User: The target is a bacterial MaoC-like domain-containing protein. Its site is a patch of strands and loops, met by two helices of an 88-residue minibinder.

Target sequence: MRYFEDIAVGDRFTSGPLTVEATEIVAFAERFDPQPFHLDAEAAKDTLFRGLAASGWHTAGLTMRMIVGSDARLAGGYIGMGVDEIGWPRPTRPGDVLRIEMEVLEARRSTKRPGQGVLRVKTTTFNQKDEVVQTMTANLLAPGRPA

Starting binder: SVEEFRELLEETREKLRAAHEAGDKEGIDRRMFGLLVLVNKLESKELKAEFRQRMKAAAALDSDAKARAYAQLLDDIERAYQEQERRR

Modelled complex:
Amino acid sequence: MRYFEDIAVGDRFTSGPLTVEATEIVAFAERFDPQPFHLDAEAAKDTLFRGLAASGWHTAGLTMRMIVGSDARLAGGYIGMGVDEIGWPRPTRPGDVLRIEMEVLEARRSTKRPGQGVLRVKTTTFNQKDEVVQTMTANLLAPGRPA
Amino acid sequence: SVEEFRELLEETREKLRAAHEAGDKEGIDRRMFGLLVLVNKLESKELKAEFRQRMKAAAALDSDAKARAYAQLLDDIERAYQEQERRR
């Protein structure tokens, strides 16, 4: 468990491995992003994806699962205050094995509520070839150490 | 496919060799992800479990020993995959 005081600008954390399952790609897409290139491998061949790909939002969920499982685990859980950017430069494919790298870009204590701070964290998600499949920069609430 | 397996195998092998020569500890560690994809292409549940266990043991070694263990794993996985394809 980490409190605001345990985290410094420039701190880095990693997580993985996480294997991407074709059945989970389809299951997620059926509920949340039901586009042909996320549902059916054959239909996906004639699209810009050129094969079955996970929804970008599914990749974000997989990334969040890896964040929660990382050594960067915050006391009180991960309480997101917003996302400054998210991008999907390459598709996530069935059978990919993902990892993340997290970097703390900013850390500032709240002047209004001194018992807490805000972290700005960049998370980059890579496949097995070290290719980036997602970038994300988020602002997180970080509680201060109790007295 | 056979071509996808061979391409990833060779890329993983080359990246491992380059990371080892450069003393790039993180580059050596990252080869686990390519190894996992390659193991996942095997059909035998017993072989997959054995390779995953060897990978876990290898991950605990220092970088020089780890790189050599990963190189041996790549060779053994290739051999297992070739045997699997021969029986088709």
């Amino acid at each position: 468990m980490r409190y605001f005081e345990d985290i410094a600008v420039g701190d880095r954390f990693t997580s993985g491995p996480l294997t991407v399952e074709a059945t989970e790609i389809v299951a997620f897409a059926e509920r949340f992003d039901p586009q042909p290139f996320h549902l059916d491998a054959e239909a996906a061949k004639d699209t810009l994806f050129r094969g079955l790909a996970a929804s970008g939002w599914h990749t974000a969920g997989l990334t969040m699962r890896m964040i929660v499982g990382s050594d960067a685990r915050l006391a009180g859980g991960y309480i997101g205050m917003g996302v400054d950017e998210i991008g999907w430069p390459r598709p996530t494919r069935p059978g990919d094995v993902l990892r993340i790298e997290m970097e703390v870009l900013e850390a500032r204590r709240s002047t209004k509520r001194p018992g807490q701070g805000v972290l700005r964290v960049k998370t980059t998600t890579f496949n097995q070839k070290d290719e980036v499949v997602q970038t994300m920069t988020a602002n997180l609430l970080a509680p201060g150490r109790p007295a | 496919s056979v071509e996808e397996f061979r391409e990833l195998l060779e890329e993983t092998r080359e990246k491992l060799r380059a990371a080892h020569e450069a003393g790039d500890k993180e580059g050596i560690d990252r080869r686990m992800f390519g190894l996992l994809v390659l193991v996942n292409k095997l059909e035998s549940k017993e072989l997959k479990a054995e390779f995953r266990q060897r990978m876990k043991a290898a991950a605990a070694l220092d970088s020089d020993a780890k790189a050599r263990a990963y190189a041996q794993l790549l060779d053994d996985i290739e051999r297992a995959y070739q045997e699997q394809e021969r029986r088709r």

How are variants compared?

Expert: Each is ranked against the parent, meaning the best design so far. Every structure and binding effect here is computed, not measured.

User: In the binder, L8 rests against target Q128 and K129, while R30 lies along target R99 and forms a salt bridge with E101. What do L8V and R30V do together?

Expert: They are predicted to diminish binding sharply, and the complex has no reliable modelled arrangement. Shorter side chains and the missing salt bridge may both matter, but their effects cannot be separated.

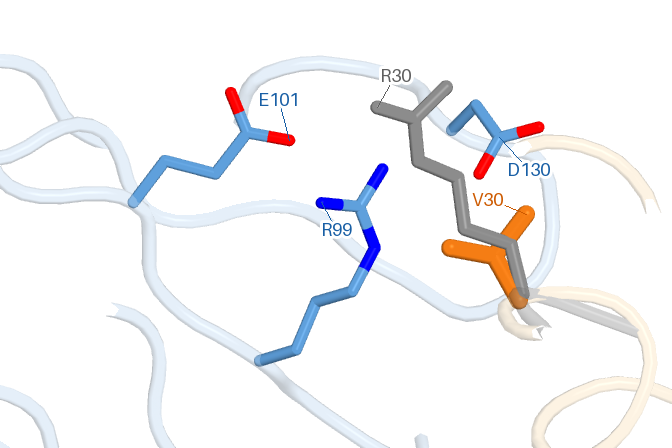
R30V is overlaid on the parent's pose near target R99, E101 and D130, with the old side chain gray, the new one orange and target residues blue. Each close-up shows one of several predicted models, with close polar atoms joined by dashes; only those that persist from model to model count as bonds in the text.

User: Binder R31 forms a salt bridge with target D130. What about R31F?

Expert: This variant ranks far lower, and its placement is uncertain. Phenylalanine cannot pair with a carboxylate, so that charge pair probably helps anchor the binder.

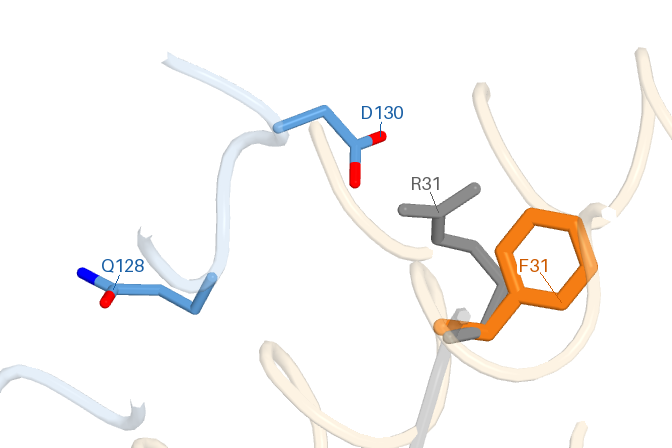
R31F is overlaid on the parent's pose beside target Q128 and D130.

User: And K15Y? Binder K15 pairs with target D130 and hydrogen-bonds to the backbone of K129.

Expert: The predicted loss is large, again without a dependable pose. Tyrosine lacks the charge and flexibility that likely let lysine engage this target loop.

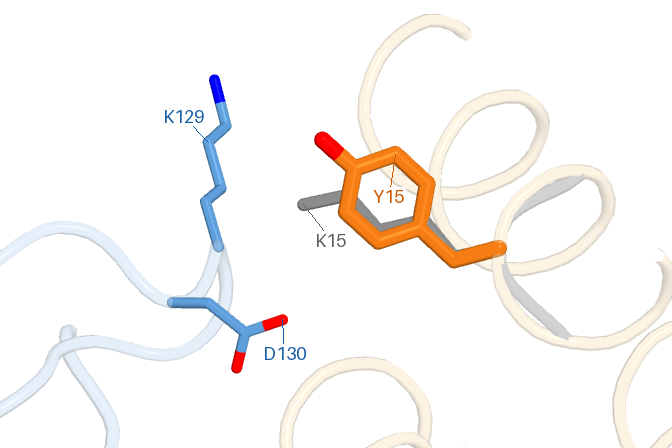
K15Y is superimposed on the parent's pose near target K129 and D130.

User: What does L8A do alone, where leucine touches target Q128 and K129?

Expert: It is expected to give a weaker binder. The new contacts are uncertain, but alanine is probably too short to cover the loop as leucine does.

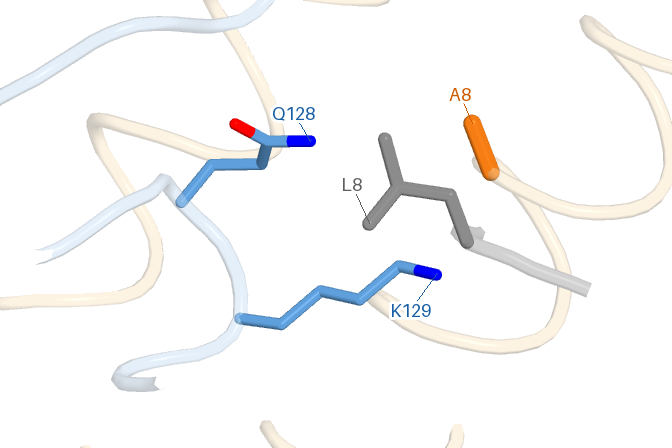
L8A is shown with target Q128 and K129.

User: How about R30D with L36M? Binder R30 meets target R99 and E101, and binder L36 sits against target P17 and V97.

Expert: The pair is predicted to be very damaging, leaving no trustworthy pose. Aspartate removes the like-charge contact with R99 but could repel E101, while methionine may fit the nonpolar patch less well. Neither can be singled out.

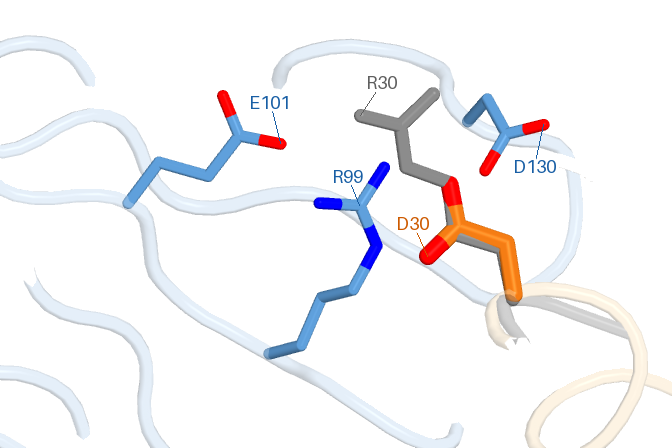
R30D is overlaid on the parent's pose near target R99, E101 and D130.

User: Binder V37 touches target V97 and Q128. What happens with V37A?

Expert: It is predicted to boost binding, and this variant becomes the parent. A37 touches only Q128. Elsewhere, binder N40 gains a hydrogen bond to target T19, and binder R30 loses its salt bridge with target E101. A smaller side chain may let the helix settle more comfortably.

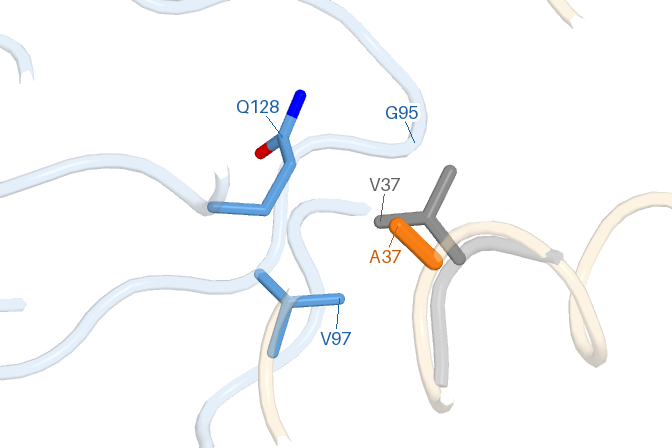
V37A is shown with target G95, V97 and Q128.

User: M55, in the binder's third helix, makes no lasting contact with the target. What does M55V do?

Expert: It brings a large predicted gain and is carried forward with V37A. V55 has no consistent target contact either, though binder N40 gains a hydrogen bond to the backbone of target G95. Direct contacts at 55 do not explain the result; altered packing between the binder's helices might.

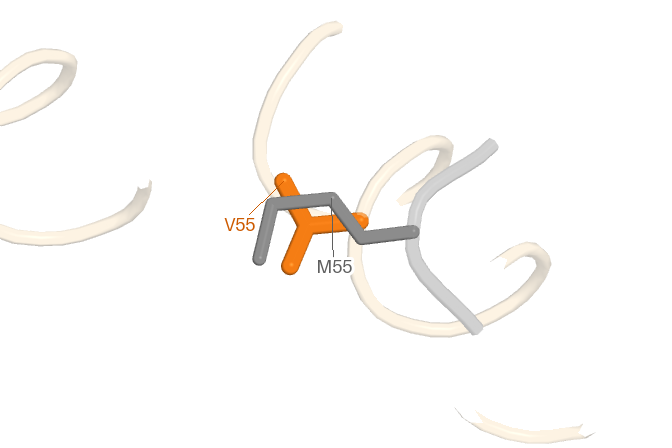
M55V is shown with no target residue near enough to draw.

User: What about A37F, where alanine touches target Q128?

Expert: It ranks lower than the parent. The ring reaches target G95, D96 and Q128, but binder N40 loses its bond to G95. The bulk may hold the helix away despite the wider contact.

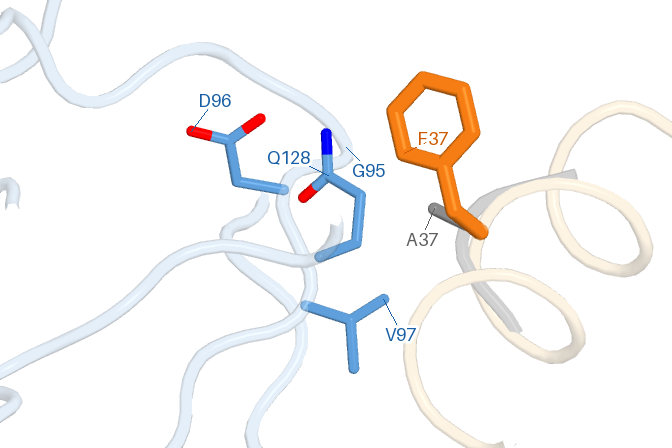
A37F appears beside target G95, D96, V97 and Q128.

User: Binder E11 lies against target K129 in a salt bridge, while E43, in a binder loop, has no regular target partner. How do E11R and E43D fare?

Expert: Together they are predicted to diminish binding. R11 still touches K129 and hydrogen-bonds to its backbone, but the salt bridge disappears, as does binder L8's contact with K129. Reversing the charge beside a lysine is a plausible cause, though E43D could contribute.

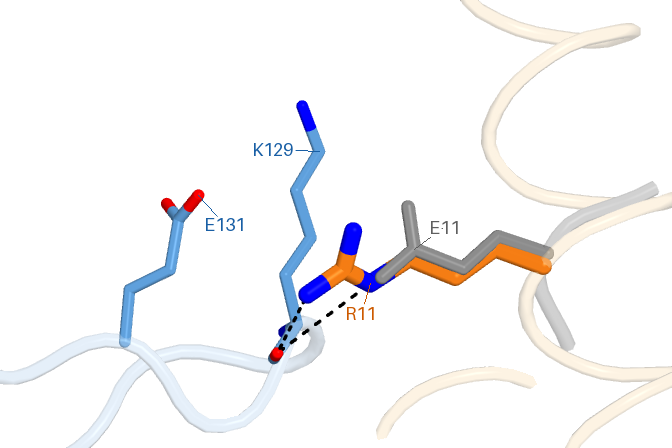
E11R is shown with target K129 and E131.

User: And A37S, replacing the alanine against target Q128?

Expert: This is expected to be a much weaker binder. Serine keeps the Q128 contact and adds a hydrogen bond to the backbone of target G95, so the contacts do not explain the drop. Perhaps taking the hydroxyl out of water costs more than the bond repays.

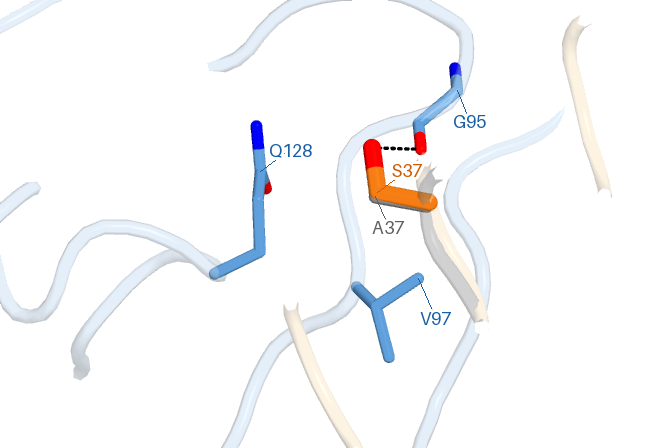
A37S appears with target G95, V97 and Q128.

User: What about R31N with F33Q? Binder R31 pairs with target D130, and binder F33 spans target G16, P17, V97, L98, R99 and Q128.

Expert: The variant ranks far lower and cannot be placed with confidence. It gives up both a charge and a broad aromatic surface, and either could account for the result.

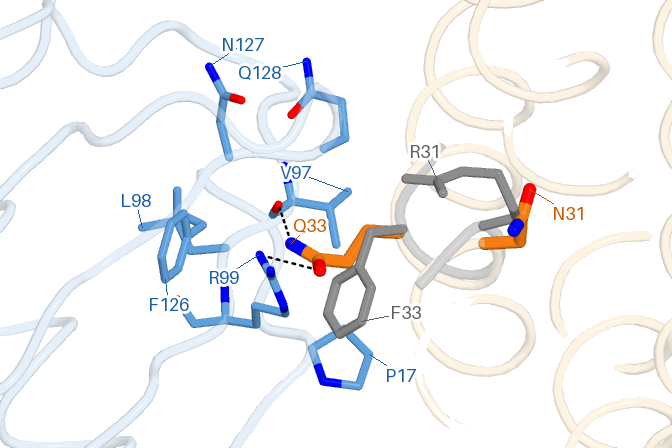
F33Q and R31N are shown with target P17, V97, L98, R99, F126, N127 and Q128.

User: What does L8Y do, at the leucine lying on target Q128 and K129?

Expert: It gives a large predicted loss. Tyrosine keeps both contacts and hydrogen-bonds to the Q128 backbone. However, binder E11 loses its packing and salt bridge with target K129, and binder K15 loses its salt bridge with target D130. The ring likely disturbs its neighbours' fit.

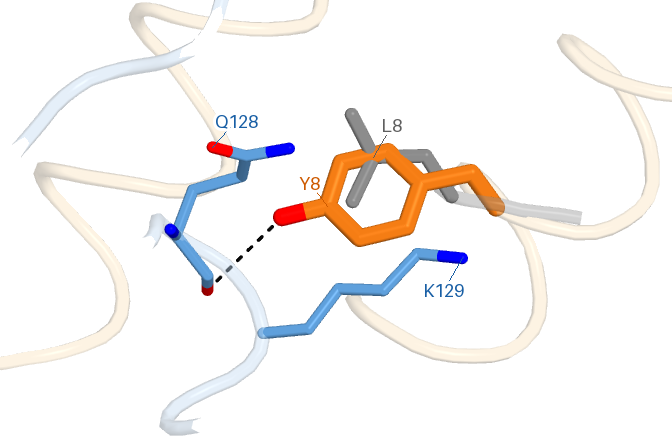
L8Y appears beside target Q128 and K129.

User: How about E11Q with A37H? Binder E11 pairs with target K129, and binder A37 touches target Q128.

Expert: Binding is predicted to diminish greatly. Q11 touches K129 without a salt bridge. H37 contacts target G95 and Q128 and hydrogen-bonds to the G95 backbone, while binder N40 loses its bond there. A bulky polar residue may suit position 37 poorly, although the mutations are not separated here.

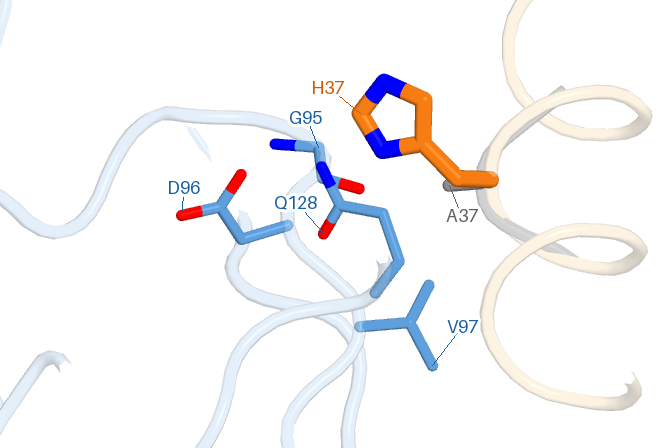
A37H is shown with target G95, D96, V97 and Q128.

User: And K15Q with F33M? Binder K15 engages target K129 and D130, while binder F33 covers the patch around target P17 and V97.

Expert: The combination is predicted to be severely damaging, with no reliable pose. Losing lysine's charge, the flat ring or both could be responsible.

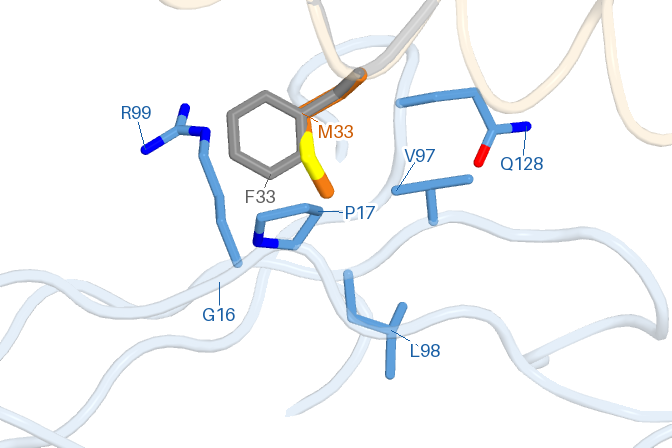
F33M is overlaid on the parent's pose among target G16, P17, V97, L98, R99 and Q128.

User: What about E11D with F33Y, changing the partner of target K129 and that same ring?

Expert: The pair is predicted to be advantageous, and both mutations join the parent. D11 touches K129 without the salt bridge, and Y33 keeps phenylalanine's contacts. Retaining the negative charge and the ring may preserve the fit, but the contacts do not explain the gain, and neither mutation can take sole credit.

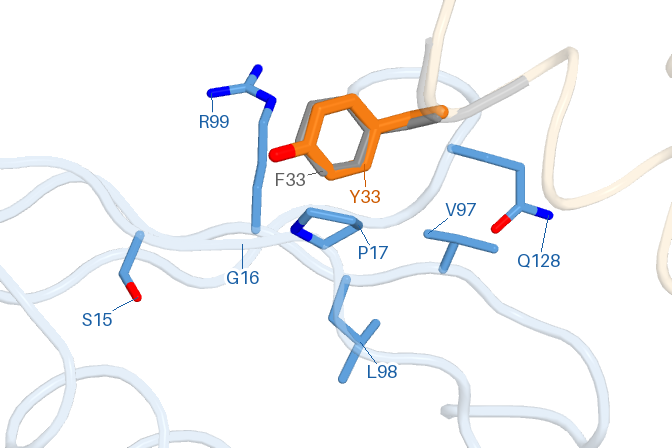
F33Y is shown among target S15, G16, P17, V97, L98, R99 and Q128.

User: Binder L8 still meets target Q128 and K129. How does L8F fare?

Expert: It ranks lower. F8 touches both residues, but binder D11 loses contact with K129, and binder K15 loses its hydrogen bond to that residue's backbone. As with tyrosine, a ring seems to unsettle the first helix against the loop.

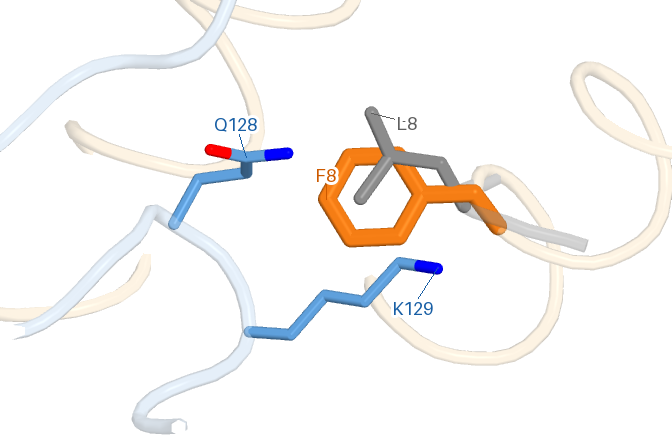
L8F appears with target Q128 and K129.

User: Binder M32 rests on target P17. What does M32S do?

Expert: It is predicted to be tolerated, ranking about level with the parent, which keeps M32. Serine makes no persistent target contact, suggesting that methionine's contact contributes little.

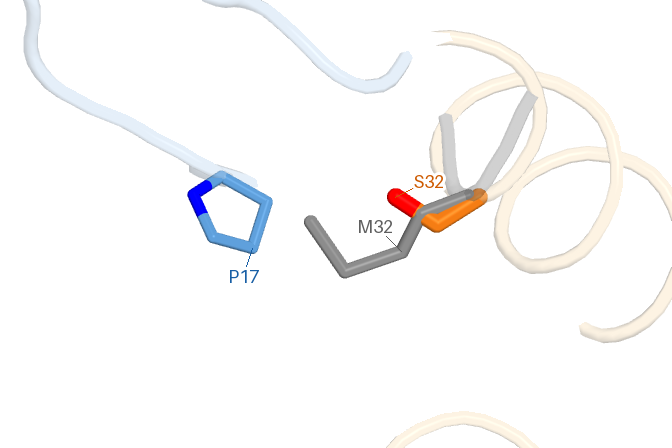
M32S is shown beside target P17.

User: Which design ranks highest overall?

Expert: The variant carrying E11D, F33Y, V37A and M55V is expected to be a much stronger binder than the start, and its interface is modelled with confidence.

Its sequence is: SVEEFRELLEDTREKLRAAHEAGDKEGIDRRMYGLLALVNKLESKELKAEFRQRVKAAAALDSDAKARAYAQLLDDIERAYQEQERRR

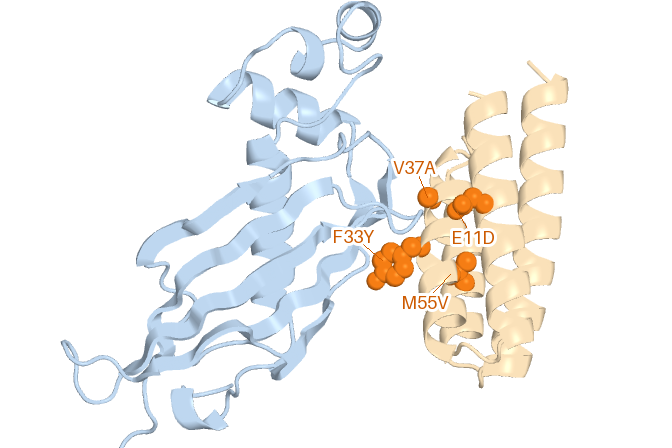
The whole final complex shows the target in pale blue and the binder in pale orange, with side chains that differ from the start as orange spheres.

User: What does this target want from a binder?

Expert: The predictions favor an aromatic ring at binder position 33, spread over target G16, P17, V97, L98, R99 and Q128, with binder L36 alongside on P17 and V97. Position 37 does best small and nonpolar: alanine outranks valine, phenylalanine and serine. Nearby, binder N40 bonds to the backbone of target G95. Away from the interface, valine is favored over methionine at 55, while position 32 accepts serine.

Against the target's Q128 to D130 loop, the favored binder has leucine at 8 and positive side chains at 15 and 31. In the best model, binder K15 bonds to the backbone of target K129, and binder R31 pairs with target D130. The binder's acidic E7 and D11 also meet K129, with E7 forming the salt bridge, and binder R30 again pairs with target E101.

The predictions argue against alanine or rings at 8, aromatic replacements at 15 and 31, and bulk or polarity at 37, even when a new hydrogen bond appears. Removing the ring at 33, the negative charge at 11, R30 or L36 also looks unfavorable, though that evidence comes only from paired mutations.